The target was the bacterial endoribonuclease YoeB.

Target sequence: MPKKQKLKNLELSSTALKDLAYWQRTDPKKVERINALIEAILENPEVGIGKPERLKYNWEGLWSRRIDHTHRILYMVQGDTLFIAQMRFHY

Starting nanobody, numbered sequentially along its chain: QLQLVESGGGLVQAGGSLRLSCTASGSTDNMGWFRQGPGKEREFVAYIFGSNGKIYYADSVKGRFTISRDNAKNTLYLQMNSLKSEDTAVYYCAAWTVVYGARFVWGKGTRVTVSS

Predicted structure:
Amino acid sequence: MPKKQKLKNLELSSTALKDLAYWQRTDPKKVERINALIEAILENPEVGIGKPERLKYNWEGLWSRRIDHTHRILYMVQGDTLFIAQMRFHY
Amino acid sequence: QLQLVESGGGLVQAGGSLRLSCTASGSTDNMGWFRQGPGKEREFVAYIFGSNGKIYYADSVKGRFTISRDNAKNTLYLQMNSLKSEDTAVYYCAAWTVVYGARFVWGKGTRVTVSS
Repeated sequence: MPKKQKLKNLELSSTALKDLAYWQRTDPKKVERINALIEAILENPEVGIGKPERLKYNWEGLWSRRIDHTHRILYMVQGDTLFIAQMRFHY
Repeated sequence: QLQLVESGGGLVQAGGSLRLSCTASGSTDNMGWFRQGPGKEREFVAYIFGSNGKIYYADSVKGRFTISRDNAKNTLYLQMNSLKSEDTAVYYCAAWTVVYGARFVWGKGTRVTVSS
């Protein structure tokens, strides 16, 4: 498999920023889980913890990883940037 | 470990202005402001991304608040104009860092009270 170029930049949508505020207030342990997921995604967007899954009906190449049984982090790669679309609820 | 220290909070009359500062103990990639009002959930206020300088504002503060940063001083600012009683909150600085492991880091907050 070709070696993937390491992502250099992180962006969050306005929804993801709201979700971050929610987790920091209500369950900071989820923020630690989210940190671990983002670190893993930055290393390899397609392989790692949280059961990475490409969402079939998304023309932007949106991916999902599990925060827990209820919540997902949704993300995509745009060039060298990781974009986080949301980090609460199911897709 | 990265530390964030907010300052500049205080009591101000409605319609007034206040400038908040957040000094980071080292370089950061992304930084922003969040707030939590009395009896309310913590909410996003403004955020700036280091790679392209992209800025997002919450709808409630657009046109009144301006986020900026001085990278030489590792300092983030929030200029708050036309303050309303609804802006009363503890304001928290947050940043994304990769220096000591990839993580979001949060300050302890600075209190802003807007009186009528």

All structures and outcomes described here are computed predictions, and none has been tested by experiment.

## Trial 1: N52Y

In the starting nanobody, N52 formed a hydrogen bond to the target's E11. When it was changed to tyrosine, predicted affinity fell sharply, and the binder could no longer be placed reliably on the target. A bulky ring probably could not reproduce the geometry of the short amide.

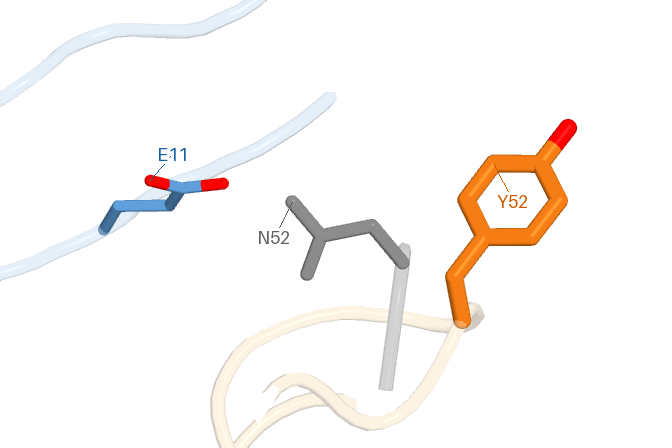
N52Y laid onto the earlier design's pose, with the old side chain in gray, the new one in orange and target residue E11 in blue. Here and below, any dashes link polar atoms that lie close in one sampled model; only those that persist from model to model count as bonds in the text.

## Trial 2: Y56F

The change Y56F removed the hydroxyl from a binder ring that lay against the target's S13, S14 and L17. A large fall in predicted affinity followed, and the binding mode became uncertain. The tyrosine's contacts included no hydrogen bond to the target and did not explain the result.

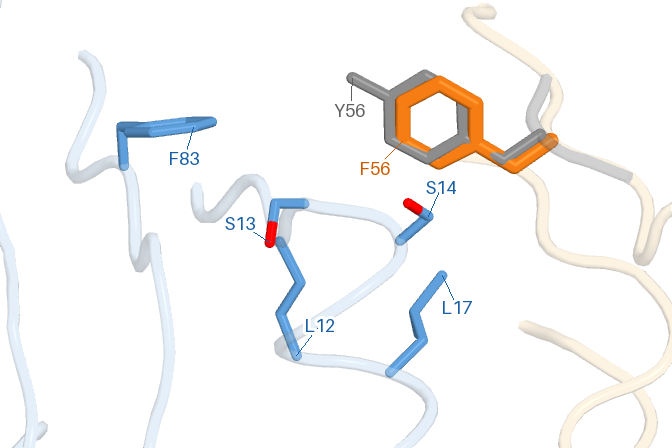
Y56F with target residues L12, S13, S14, L17 and F83.

## Trial 3: Y47W

The binder's Y47, which rested on L17 in a target helix, was enlarged to tryptophan. Predicted affinity fell far below that of the start. No dependable complex emerged, possibly because the double ring was a poor fit for the space beside the leucine.

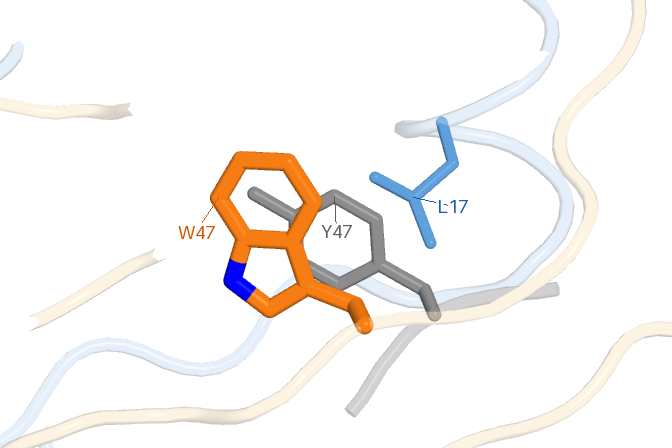
Y47W with target residue L17.

## Trial 4: S51L

S51 of the binder touched N9 on a target strand, and was changed to leucine. The fall in predicted affinity was steep, leaving no reliable contacts to inspect. A larger, nonpolar side chain may have been ill suited to the polar surface formed by the target's N9 and E11.

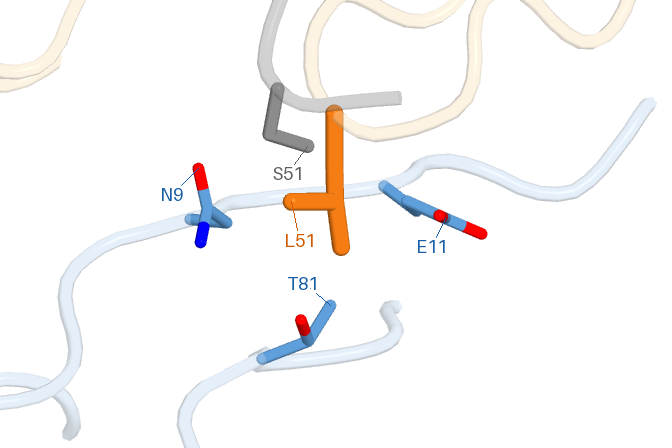
S51L with target residues N9, E11 and T81.

## Trial 5: F49M

Methionine replaced the binder's F49, whose ring covered the target's E11 and L12. Predicted affinity fell heavily, and the binder had no well-defined position. Methionine is hydrophobic but flexible, and it probably could not supply the flat, rigid face that phenylalanine presented to the strand.

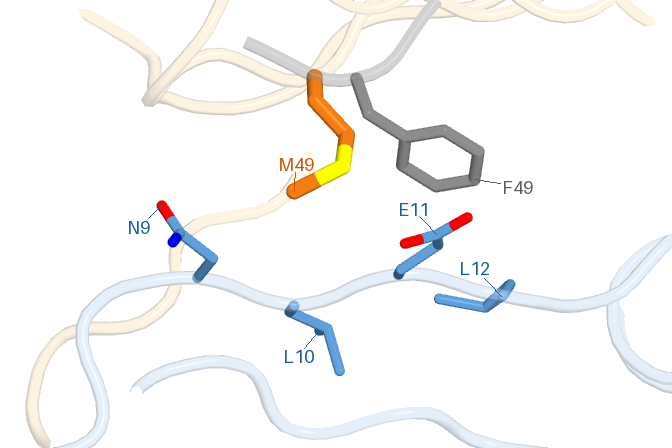
F49M with target residues N9, L10, E11 and L12.

## Trial 6: F49L

The same phenylalanine over the target's E11 and L12 was next changed to leucine. This too brought a large fall in predicted affinity and an uncertain complex, suggesting that hydrophobicity alone was insufficient here. The starting nanobody remained the best design so far.

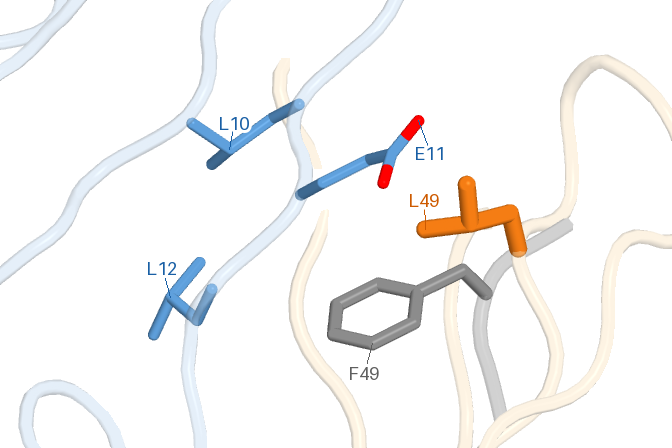
F49L with target residues L10, E11 and L12.

## Trial 7: Y47F

Y47F kept the binder ring that contacted the target's L17 but removed its hydroxyl. Predicted affinity fell sharply, and no trustworthy arrangement was found. The leucine contact did not account for this, although the hydroxyl may have helped to organize the binder's own surface.

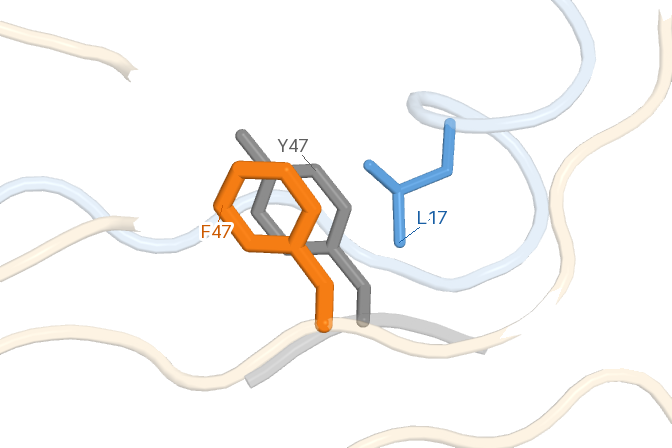
Y47F with target residue L17.

## Trial 8: W96Y

The binder's W96, which lay against the target's L10 and I38, was changed to tyrosine. Predicted affinity rose, and the variant became the best design so far. Y96 reached the same target residues, so a single ring appeared sufficient for this hydrophobic patch and may have fitted it more comfortably.

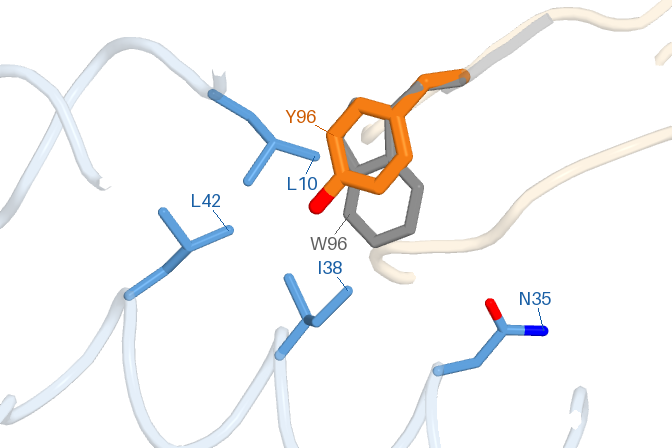
W96Y with target residues L10, N35, I38 and L42.

## Trial 9: R103Y

With Y96 carried forward, tyrosine replaced the binder's R103, which formed a salt bridge with the target's E32 and leaned against its N35. The result was a steep fall in predicted affinity, with no reliable placement of the binder. A rigid, neutral ring was probably a poor substitute for a flexible, positive side chain near glutamate.

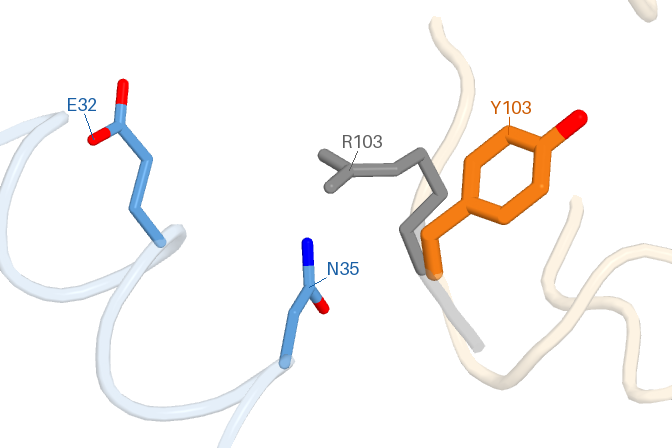
R103Y with target residues E32 and N35.

## Trial 10: V98Q

V98 of the binder, which had no consistent contact with the target, was changed to glutamine. Predicted affinity rose markedly, and the change was kept alongside Y96.

Q98 formed a hydrogen bond to the backbone of K8 in a target loop. Elsewhere, the binder's S51 gained a hydrogen bond to target E11, and its F104 gained contact with target L10. The binder's K54 lost a salt bridge to target E11, and its Y96 lost contact with target I38. Glutamine has both more reach than valine and a polar tip, and the new backbone anchor, with the accompanying adjustments, probably outweighed these losses.

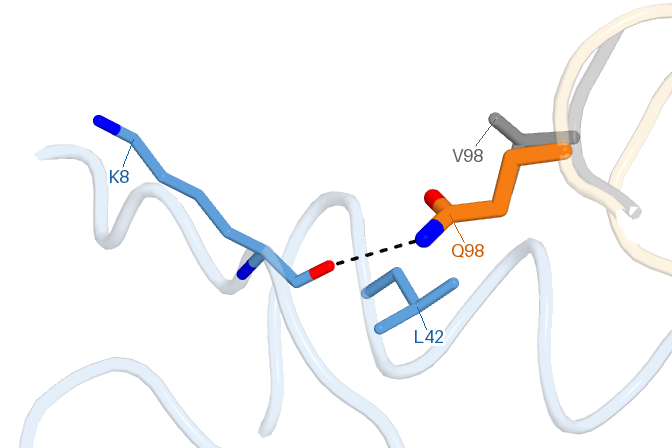
V98Q with target residues K8 and L42.

## Trial 11: G101S

Serine was introduced at the binder's G101, which only grazed the target's E39. Predicted affinity was essentially unchanged. The serine made similarly marginal contact, so its hydroxyl apparently added nothing useful, and glycine was retained.

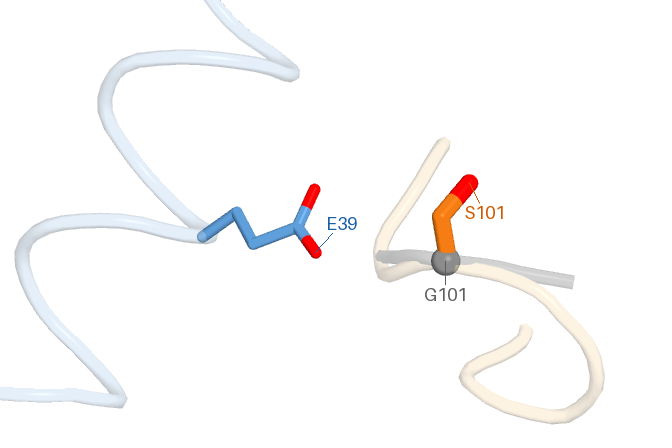
G101S with target residue E39.

## Trial 12: R103L

The binder's R103, still paired with the target's E32 and touching its N35, was changed to leucine. Predicted affinity fell, and the change was dropped. L103 had no salt bridge and scarcely reached N35. The binder's A102 gained contact with target I38 and a backbone hydrogen bond to target E39, but these apparently did not make up for the loss of a long, charged side chain.

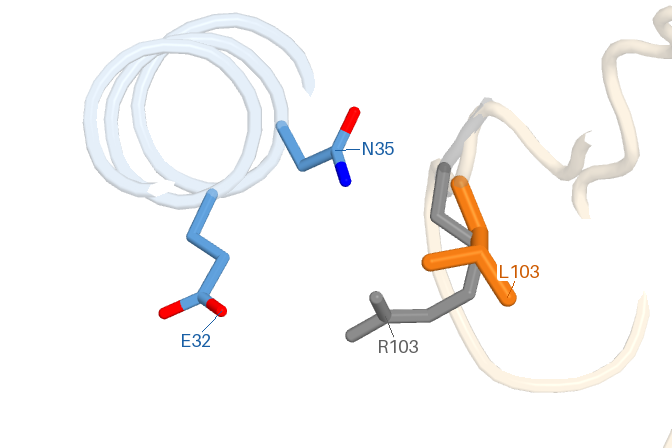
R103L with target residues E32 and N35.

## Trial 13: Y96F

In the best design so far, Y96 rested only on the target's L10. Changing it to phenylalanine produced a rise in predicted affinity, and F96 was carried forward with Q98. The new ring kept L10 and recovered contact with the target's I38. Burying a hydroxyl without a partner is costly, so a wholly nonpolar ring probably suited this patch better.

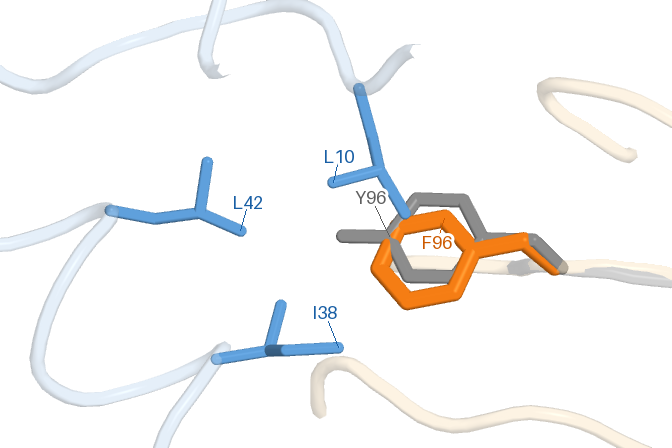
Y96F with target residues L10, I38 and L42.

## Trial 14: Y56F

Y56F was now made in the binder carrying F96 and Q98, where the tyrosine touched the target's S13 and L17. Predicted affinity held about level, and the change was not adopted. F56 preserved the same contacts. The contrast with trial 2 suggested that an interface better anchored elsewhere could absorb a change that the starting design could not.

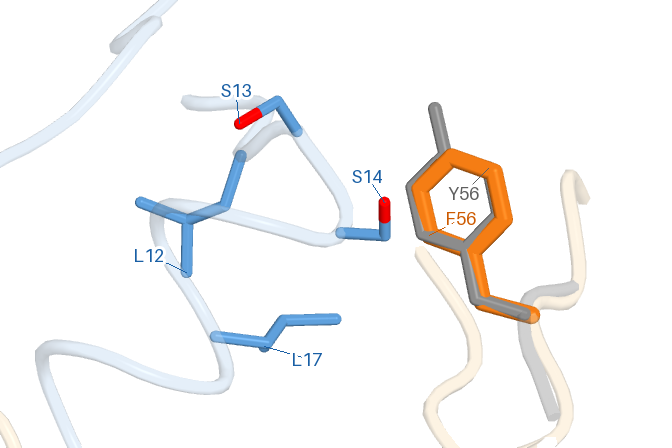
Y56F with target residues L12, S13, S14 and L17.

## Trial 15: F49G

F49G removed the binder side chain that covered the target's E11 and L12. Predicted affinity fell relative to the best design so far. G49 merely brushed E11, while the binder's F44 and Y56 lost contact with the target's K18 and L17, respectively. Binder Y47 gained contact with target L12, and binder S51 gained a backbone hydrogen bond to target E11. The interface seemed to shift around the gap without fully replacing the ring.

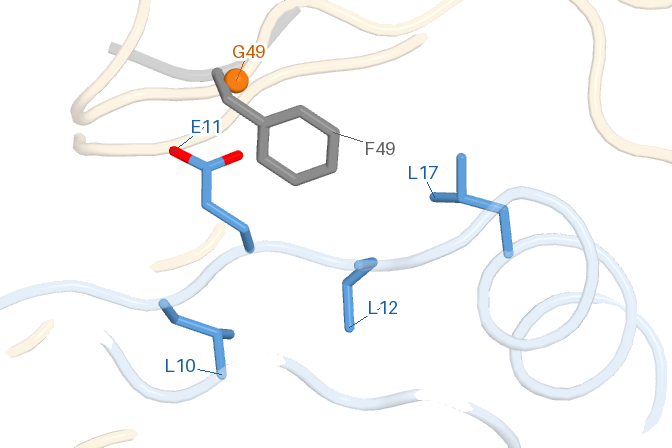
F49G with target residues L10, E11, L12 and L17.

## Trial 16: F104S

Serine replaced the binder's F104, which sat among the target's L10, L12, L20 and I38 and made a backbone hydrogen bond to its N35. Predicted affinity fell a long way, and the complex could not be modelled with confidence. A small polar side chain presumably left this hydrophobic cluster unfilled.

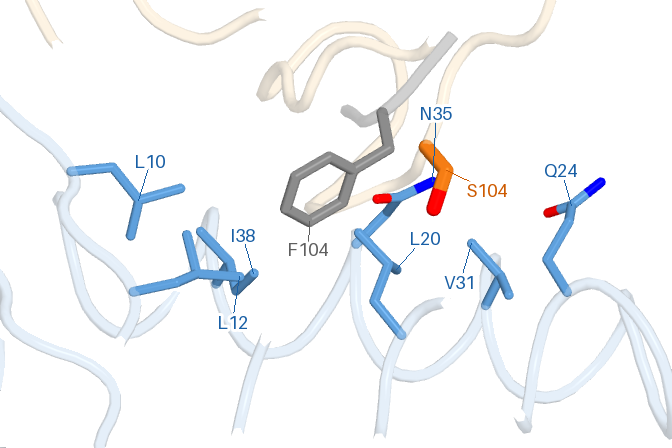
F104S laid onto the earlier design's pose, with target residues L10, L12, L20, Q24, V31, N35 and I38.

## Trial 17: Y56N

The binder's Y56, lying against the target's S13 and L17, was changed to asparagine. There was little difference in predicted affinity, and tyrosine stayed. N56 kept the L17 contact and exchanged the S13 contact for a hydrogen bond to the backbone of target L12, which may have offset the loss of the ring.

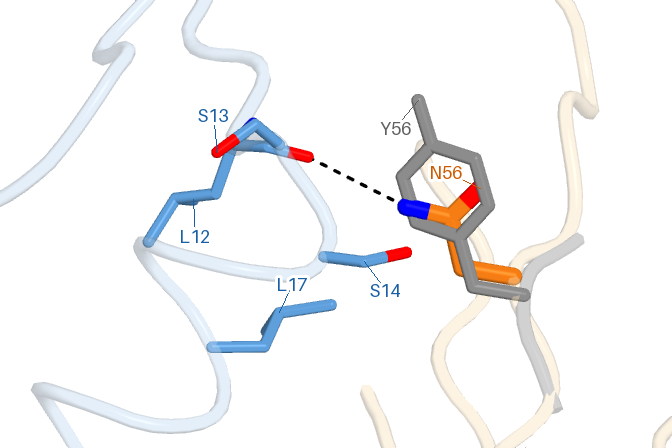
Y56N with target residues L12, S13, S14 and L17.

## Trial 18: R103K

Lysine replaced the binder's R103, the salt-bridge partner of target E32 and a neighbor of target N35. Predicted affinity remained about the same, and arginine was kept. K103 touched N35 but formed no salt bridge. Taken with the leucine and tyrosine variants, this suggested that a long, flexible, positive side chain mattered more than the specific pairing.

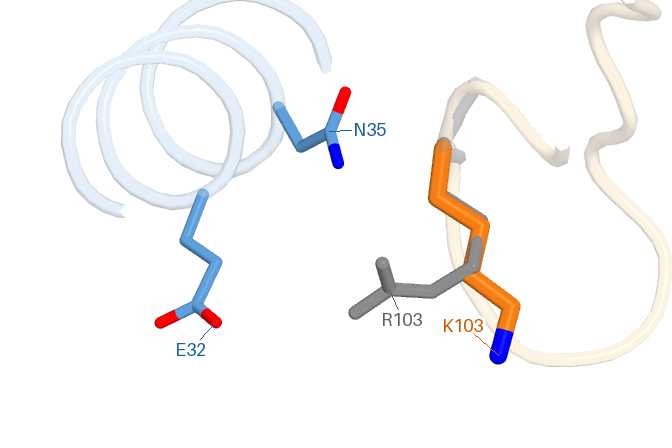
R103K with target residues E32 and N35.

## What the predictions favored

The best design overall came from trial 13. It differed from the start by W96F and V98Q, and its predicted affinity was far higher, with a confidently modelled interface.

Final sequence: QLQLVESGGGLVQAGGSLRLSCTASGSTDNMGWFRQGPGKEREFVAYIFGSNGKIYYADSVKGRFTISRDNAKNTLYLQMNSLKSEDTAVYYCAAFTQVYGARFVWGKGTRVTVSS

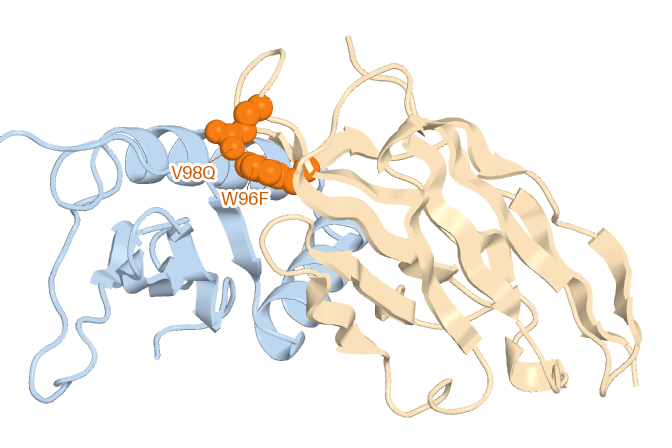
The whole final complex, with the target in pale blue, the binder in pale orange and the side chains that differ from the start as orange spheres.

The predictions favored nonpolar rings against the target's L10, L12, L20 and I38. The binder's F104 spanned this cluster, and at binder position 96 phenylalanine did better than tyrosine, which did better than tryptophan. The binder's F49 over target E11 and L12, and its Y47 against target L17, outperformed every replacement tried. Binder W106 also contacted target L20 and Q24, but was never varied.

Along the target's K8 to E11, the predictions favored hydrogen-bonding side chains of suitable length on the binder: Q98 to reach the K8 backbone, and the compact S51 and N52 beside E11. Near target E32, binder position 103 did best with arginine or lysine. Binder position 101 tolerated serine, and position 56 accepted phenylalanine or asparagine once F96 and Q98 were present.

The changes to avoid in the binder, by these predictions, were added bulk at 51 or 52, loss of the ring at 49 or 104, an uncharged residue at 103, and even a closely related aromatic at 47.